This site on the DinB-like domain-containing protein from Moritella poses a mixed chemical problem. Its helices offer greasy ground at Leu78, Val84, Leu87 and Leu98, with Cys82 and Cys88 close by, but Arg83, His91, Lys92 and Lys94 set basic and polar groups among them, and Asp21 and Glu89 add negative charge. A binder has to cover the greasy part without stranding the polar groups. No experiment stands behind what follows: structures and outcomes alike are computed predictions, and whether any design really binds is unknown.

The target sequence is: MVIDPVEQFRMVIKGNIEGVDQGVALLTSMTNDQYCMRAKPYVNSCIGEHLRHVLDLYYALKEHVGIIDYDVRRRGALVESCRVTGLCELHKIKTWLLSLQPSMMNNKMIMSTEISMVDTLVAQVETSLIRELIFVSSHAVHHYALMDISAKLCDFDTPDNMGVAPATLTALRNDASCVQ

The binder is a 75-residue helical miniprotein, and the starting design is: SRYAYAVLYGVVADYVKDMTDDEIEEFIDDVLAKSDDEEKDAIILALKDARDGPAKLTDDEKDKISYAIDLAASQ

A model of the two together, with the target as the first chain:
């Protein structure tokens, strides 16, 4: 079955908003001290640093001029240590996602990223807005899973299904229906 | 200090002034959900400082910040 391209675009936007809402729920559920905790020796990063990275990906996509550069990183930015700033930025990204129009879905873009673990090698590839929204939302899920692990190691609770991939949630719903 | 909190939370006014009333309500609820009284007071102070400060704000922008203050104070 062929999905209507406009409906597919709306589904991708909805998935991204769900991911941003997951970040909002996480930050709403914790104190600023918890936002800054490091679960040493297992995790060297705090939740704030993971969220800053997720936001950096969204800002790279939102703010790009010709080339999307996912290697632009705001290390040391206030958002790494201020939960309230994180909420501000998440709400800003949500507003931007809600503003996106279907006419933009296949706009041609160039994505730039470092590819080598040992050398400074930059790949540049042709892409589209919809493809990058899928990439960024999937990467956000990865960081939410790491944040959830950090919270658990620091002995505080998080919202249900934090960082669980969409396909995994679908499988869990289907298994629960069958096992009743 | 109050000045340190005003600098730290001054960014809240920049976001609030461009929001709808429904967005402000949701945002303030999210921000204050796990805030202690000291942090809540600091956020309210930062909003008041931004509204009453030297920056040129439209009447609508000032009304948005005032609404956020009222919501935060009611919690």
């Amino acid at each position: 079955m062929v999905i209507d391209p406009v409906e597919q675009f709306r589904m991708v936007i909805k998935g991204n908003i769900e991911g941003v809402d997951q970040g909002v729920a996480l930050l709403t559920s914790m104190t600023n001290d918890q936002y800054c905790m490091r679960a040493k020796p297992y995790v060297n990063s705090c939740i704030g640093e993971h969220l800053r990275h997720v936001l950096d990906l969204y800002y790279a996509l939102k703010e790009h001029v010709g080339i999307i550069d996912y290697d632009v990183r705001r290390r040391g930015a206030l958002v790494e240590s201020c939960r309230v700033t994180g909420l501000c930025e998440l709400h800003k990204i949500k507003t931007w996602l809600l503003s996106l129009q279907p006419s933009m879905m296949n706009n041609k873009m160039i994505m730039s990223t470092e590819i080598s673990m040992v050398d400074t090698l930059v790949a540049q590839v042709e892409t589209s807005l919809i493809r990058e929204l899928i990439f960024v939302s999937s990467h956000a899920v990865h960081h939410y899973a790491l944040m959830d692990i950090s919270a658990k190691l620091c002995d505080f609770d998080t919202p249900d299904n934090m960082g669980v991939a969409p396909a995994t949630l679908t499988a869990l719903r289907n298994d629960a229906s069958c096992v009743q | 200090s109050r000045y340190a909190y005003a600098v730290l939370y001054g960014v809240v006014a920049d976001y609030v002034k461009d929001m709808t009333d429904d967005e402000i309500e949701e945002f303030i609820d999210d921000v204050l959900a796990k805030s202690d009284d000291e942090e809540k007071d600091a956020i309210i102070l930062a909003l008041k400082d931004a509204r009453d400060g030297p920056a040129k704000l439209t009447d609508d922008e000032k009304d948005k910040i005032s609404y956020a203050i009222d919501l935060a104070a009611s919690q």

In the starting model, binder helix 1 places Leu8, Tyr9 and Tyr15 along target residues 78 to 92. Helix 2 adds Phe27, Asp30, Val31, Ala33 and Lys34, and Ser35 follows in a loop. Each design below is compared with the running best, which at first is this starting design.

The first design carries two edits, tyrosine 15 to histidine in helix 1 and methionine 19 to threonine in the loop after it. Tyr15 lies against target Cys88 and Lys92, while Met19 only grazes His91. By the score the design is level with the running best, which stays in place. The binder sits differently in the new model: His15 is lightly in touch with Asn32 and Asp33, and Thr19 has no lasting contact. With the pose changed, the tie says little about either side chain.

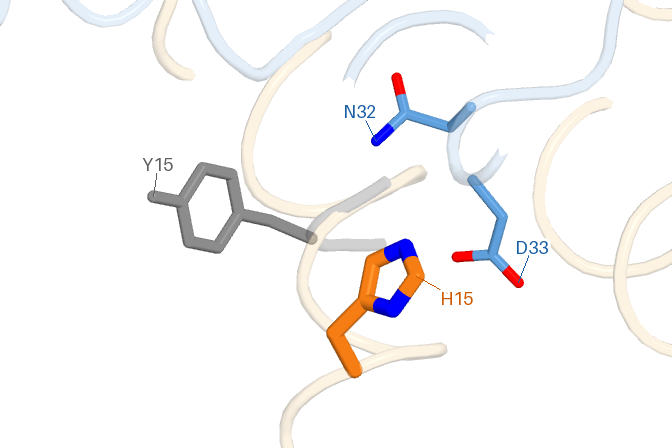
Tyrosine 15 to histidine, with the old side chain in gray, the new one in orange and target residues Asn32 and Asp33 in blue; the old binder is laid onto the new pose. Only one of the repeated predictions is pictured each time, with dashes for its possible hydrogen bonds; the description keeps to bonds found in a majority of the models.

Next comes a single edit, aspartate 30 to alanine in helix 2. Asp30 rests on target Val24 and Leu87 and hydrogen-bonds to His91. The design is far inferior by the score, so the edit is dropped. The model finds no placement it can trust, so there are no new contacts to read. Alanine cannot make the side chain's hydrogen bond, but the contacts alone do not prove that this is the cause.

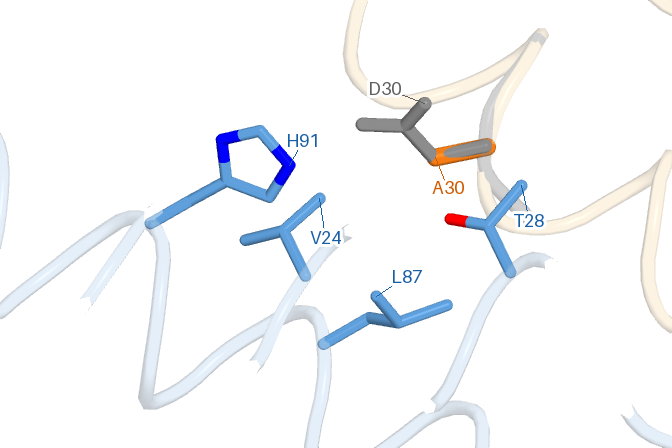
Aspartate 30 to alanine near target Val24, Thr28, Leu87 and His91, with the variant laid onto the earlier pose.

Three edits follow together: tyrosine 15 to phenylalanine, lysine 34 to aspartate at the end of helix 2, and isoleucine 65 to valine in helix 4. Tyr15 covers Cys88 and Lys92, Lys34 lies along Ser29, Met30 and Thr31, and Ile65 has no lasting target contact. By the score, this design is far inferior to the running best, which is kept. Again no reliable placement emerges, and the three edits cannot be separated.

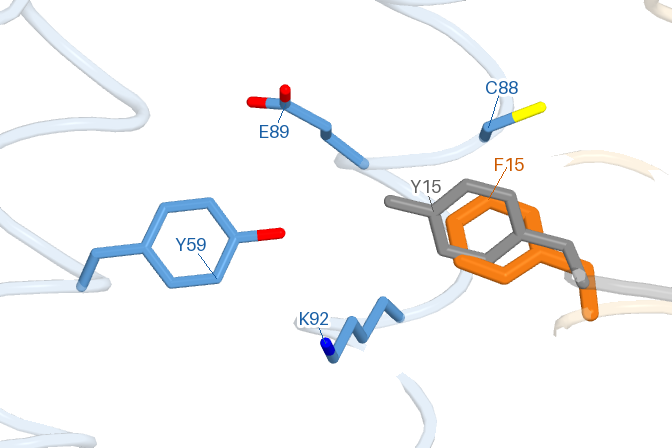
Tyrosine 15 to phenylalanine near target Tyr59, Cys88, Glu89 and Lys92, with the variant laid onto the earlier pose.

Another triple changes tyrosine 15 to valine, valine 31 to glutamine and alanine 33 to methionine. Val31 covers Val84 and Leu87 while its backbone hydrogen-bonds to Arg83; Ala33 touches Thr28. Far inferior by the score, the design is set aside. The pose is unresolved. Placing polar glutamine against two greasy residues may contribute, though the other edits could be equally responsible.

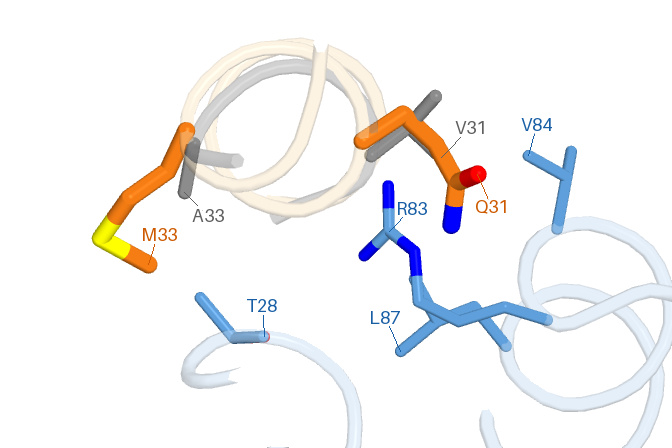
Valine 31 to glutamine and alanine 33 to methionine near target Thr28, Arg83, Val84 and Leu87, with the variant laid onto the earlier pose.

The same stretch of helix 2 changes again, with valine 31 to tyrosine and alanine 33 to tyrosine, alongside tyrosine 9 to alanine in helix 1. Tyr9 rests on Val84. The result is far inferior by the score, and the running best stands. No dependable interface is modelled. Two much larger side chains arrive as one aromatic contact goes, so crowding is possible but not shown.

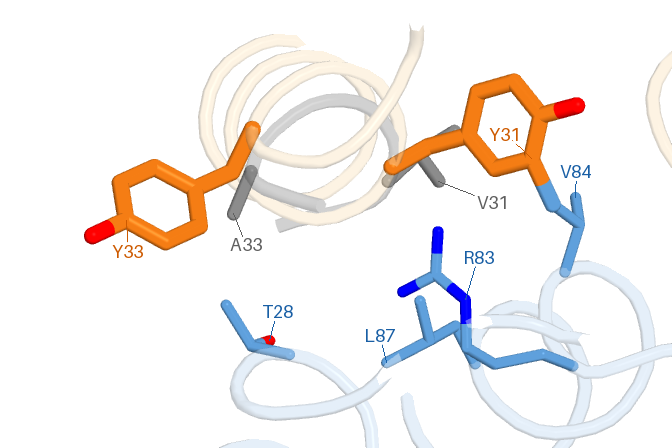
Valine 31 to tyrosine and alanine 33 to tyrosine near target Thr28, Arg83, Val84 and Leu87.

The next design shortens two acids, glutamate 26 to aspartate and glutamate 61 to aspartate, and repeats lysine 34 to aspartate. Glu26 lies near Lys94 with little contact, and Glu61 has no steady partner. This one too is far inferior by the score and is not carried forward. The model offers no trusted contacts, so nothing explains the drop or assigns it to one edit.

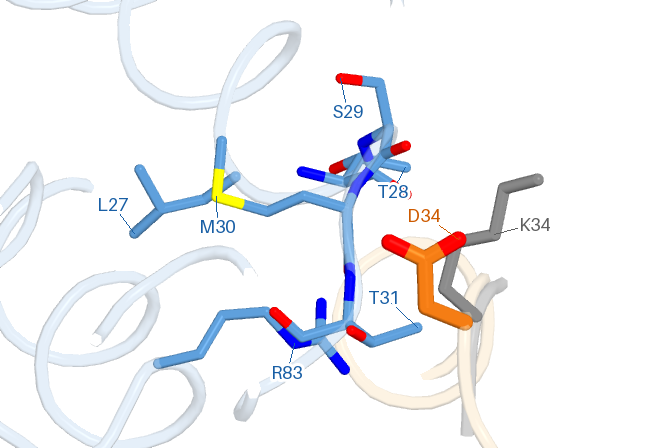
Lysine 34 to aspartate near target Leu27, Thr28, Ser29, Met30, Thr31 and Arg83, with the variant laid onto the earlier pose.

Two edits come next: tyrosine 15 to tryptophan, and glutamate 39 to leucine in helix 3, where the glutamate lightly meets Arg83 and Val84. By the score the design is far inferior, leaving the running best unchanged. With no firm pose, the larger aromatic and the lost negative charge near Arg83 both remain suspects.

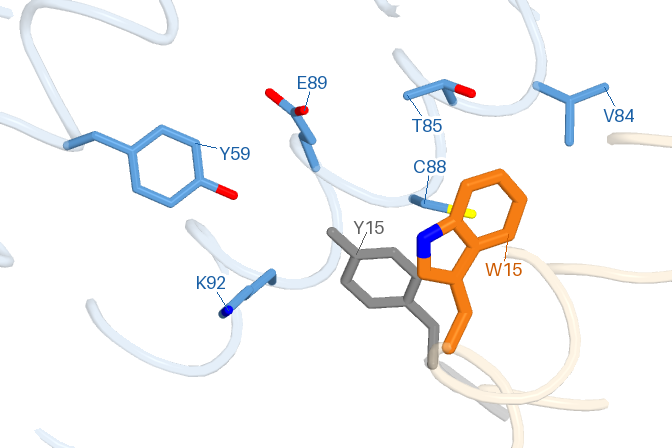
Tyrosine 15 to tryptophan near target Tyr59, Val84, Thr85, Cys88, Glu89 and Lys92, with the variant laid onto the earlier pose.

The following design combines valine 11 to aspartate, valine 31 to isoleucine and lysine 34 to glycine. Val11 only skims Thr85; Val31 and Lys34 make the contacts already described. It is far superior by the score and becomes the running best. Ile31 keeps everything Val31 had, Gly34 touches its surroundings lightly, and Asp11 touches nothing steadily. Elsewhere Tyr9 reaches Cys82, and Glu23 hydrogen-bonds to Thr95. Isoleucine's greasy side chain suits Val84 and Leu87, but the gain belongs to the set.

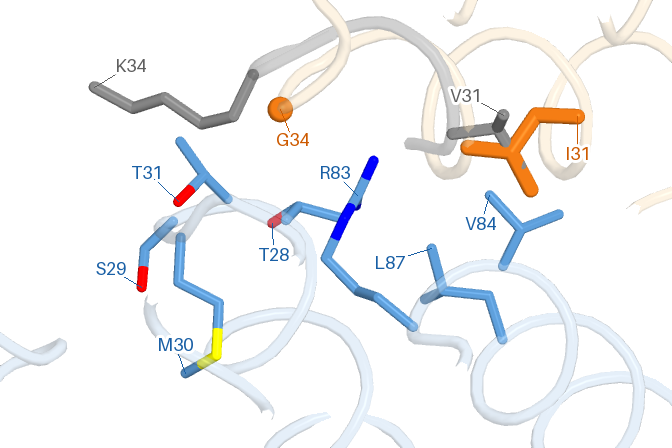
Valine 31 to isoleucine and lysine 34 to glycine near target Thr28, Ser29, Met30, Thr31, Arg83, Val84 and Leu87.

On that background, glutamate 23 becomes methionine, phenylalanine 27 becomes methionine and alanine 33 becomes leucine, all in helix 2. Glu23 hydrogen-bonds to Thr95, Phe27 covers Cys88 and His91, and Ala33 meets Thr28. The design is superior by the score and takes over as running best. All three new side chains stay against the same target residues, and Tyr15 gains a hydrogen bond to Glu89. Flexible, greasy methionine plausibly suits this surface, though the edits are not tested apart.

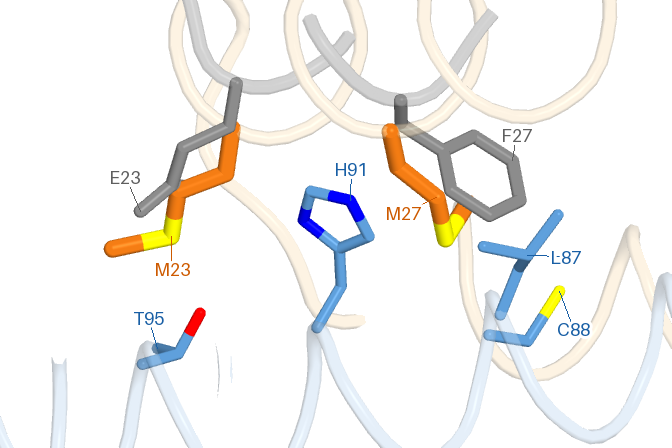
Phenylalanine 27 to methionine and glutamate 23 to methionine near target Leu87, Cys88, His91 and Thr95.

A lone edit now turns leucine 8 to isoleucine in helix 1, where the leucine rests on Cys82. The score calls it even, and the running best keeps leucine. Ile8 covers Leu78 as well as Cys82, while Tyr15 loses its hydrogen bond to Glu89. The two side chains are similar in size and greasiness, which fits the tie.

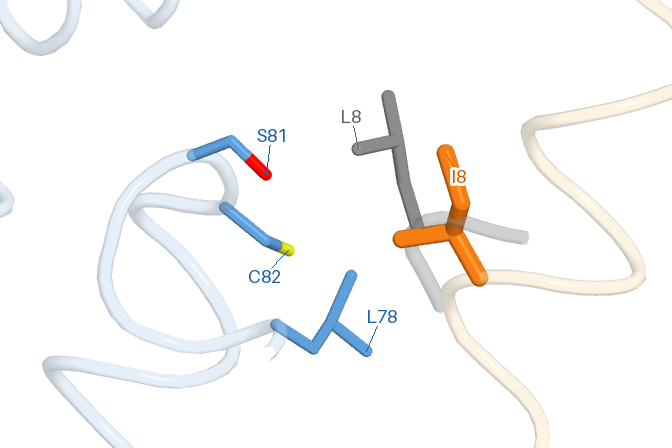
Leucine 8 to isoleucine near target Leu78, Ser81 and Cys82.

Two side chains are then cut back: valine 7 to alanine, which has slight contact with Leu78, and leucine 33 to alanine, which gives up a contact with Thr28. This design is superior by the score and is carried forward. Ala7 still brushes Leu78, and Ala33 has no steady contact. The contacts do not explain the gain; they suggest only that leucine's reach to Thr28 is dispensable here.

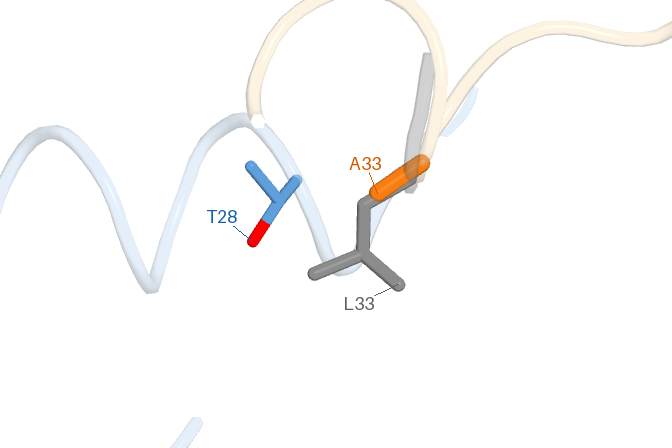
Leucine 33 to alanine near target Thr28.

The next triple is leucine 8 to threonine, tyrosine 15 to tryptophan and isoleucine 43 to methionine in helix 3. Leu8 rests on Cys82, Tyr15 on Cys88, Glu89 and Lys92, and Ile43 on Val84. Far inferior by the score, it leaves the running best alone. Thr8 and Met43 have no steady contact, and Trp15 loses Glu89. Val12 and Met27 also come away from Cys88, so the likely problem is weaker greasy cover, from the edits jointly.

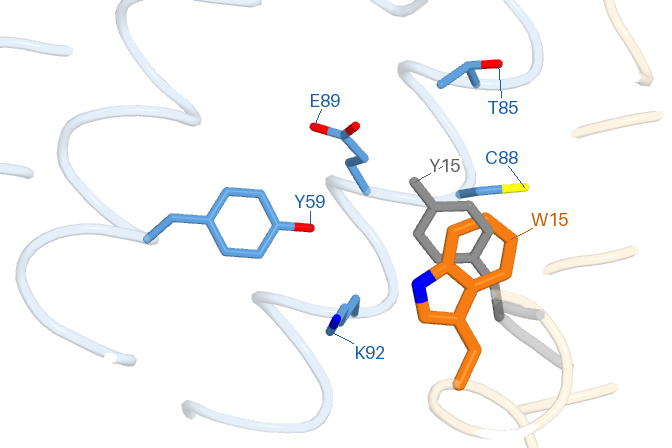
Tyrosine 15 to tryptophan near target Tyr59, Thr85, Cys88, Glu89 and Lys92.

Position 30 returns by itself, as aspartate 30 to glycine. In the running best, Asp30 touches Val24 and hydrogen-bonds to His91. The glycine design is superior by the score and becomes the running best. Gly30's backbone hydrogen-bonds to Arg83, while Gly34 and Ser35 lose theirs to it; Met23 now covers His91 and Lys94 instead of Thr95. The aspartate's hydrogen bond is evidently not essential on this background, though the contacts do not settle why glycine scores better.

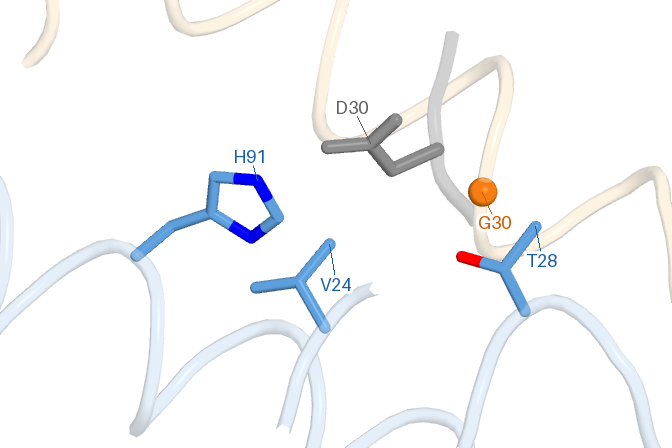
Aspartate 30 to glycine near target Val24, Thr28 and His91.

Two edits follow, leucine 8 to lysine and serine 35 to tryptophan. Leu8 has light contact with Leu78, Cys82 and Thr85, and Ser35 with Arg83. The pair is far inferior by the score, and neither edit is retained. Lys8 lies against Cys82, while Trp35 finds no steady partner. A charged side chain is a likely poor match for the greasy surface near Leu78, but tryptophan may share the blame.

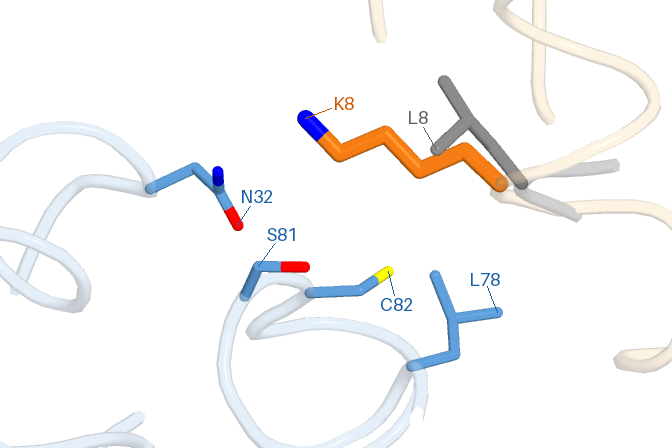
Leucine 8 to lysine near target Asn32, Leu78, Ser81 and Cys82.

The next design reverses two earlier changes, methionine 27 to phenylalanine and glycine 30 to aspartate, and adds methionine 19 to leucine. Met19 covers His91, Met27 covers Cys88 and His91, and Gly30 holds Arg83 through its backbone. By the score it is far inferior, and the running best remains. Phe27 keeps both contacts and Asp30 regains His91, but Leu19 loses it and Tyr15 leaves Cys88 and Glu89 for His91. Recovered contacts evidently do not make up for the wider rearrangement.

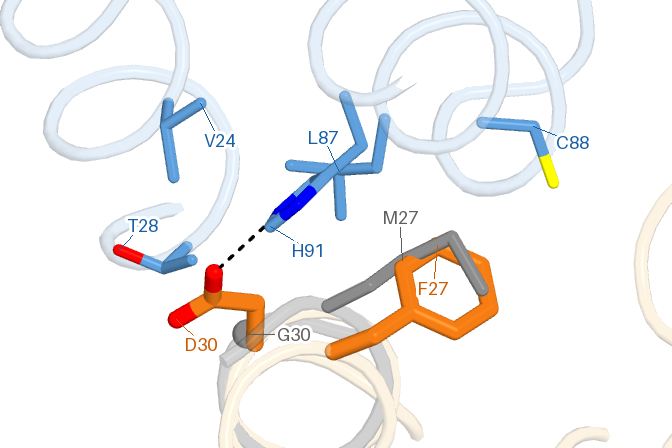
Glycine 30 to aspartate and methionine 27 to phenylalanine near target Val24, Thr28, Leu87, Cys88 and His91.

The overall best is therefore the design with glycine at position 30, far superior to the starting design by the score: SRYAYAALYGDVADYVKDMTDDMIEEMIDGILAGSDDEEKDAIILALKDARDGPAKLTDDEKDKISYAIDLAASQ

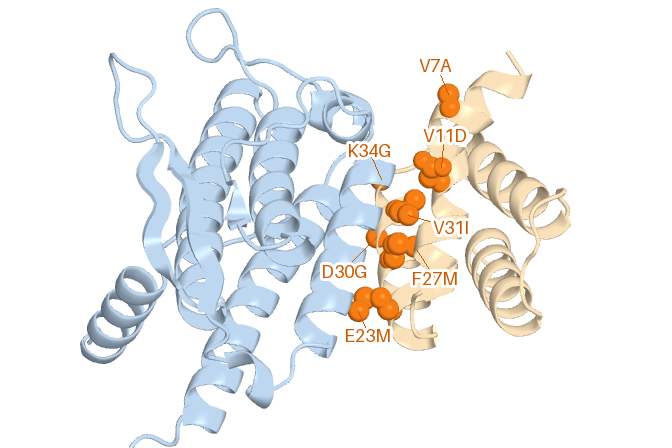
The whole final complex, with the target in pale blue, the binder in pale orange and the side chains that differ from the start as orange spheres.

The predictions favor a binder that lays two helices over this site. From helix 1, Tyr9 covers Val84, Val12 covers Cys88, and Tyr15 spans Cys88, Glu89 and Lys92. Keep tyrosine at 15: phenylalanine, valine and tryptophan appear only in far inferior designs, always with other edits, and histidine only ties in a shifted pose. At position 8, leucine and isoleucine are interchangeable, while the designs with threonine or lysine fall far behind.

From helix 2, position 31 favors a branched, greasy side chain against Val84 and Leu87, with its backbone holding Arg83; glutamine and tyrosine both sit in failed combinations. Methionines at 19, 23 and 27 cover His91, with Met23 also reaching Lys94 and Met27 Cys88. Glu26 forms a salt bridge with Lys94, though it lies close to the like-charged Asp21. Small residues suit 33 and 34 in the final design, and aspartate at 34 is best avoided, though it was never tested alone. Position 30 depends on background: alanine fails in the starting design, yet glycine helps later. Above all, judge an edit by the whole modelled interface, since keeping one local contact does not guarantee a better design.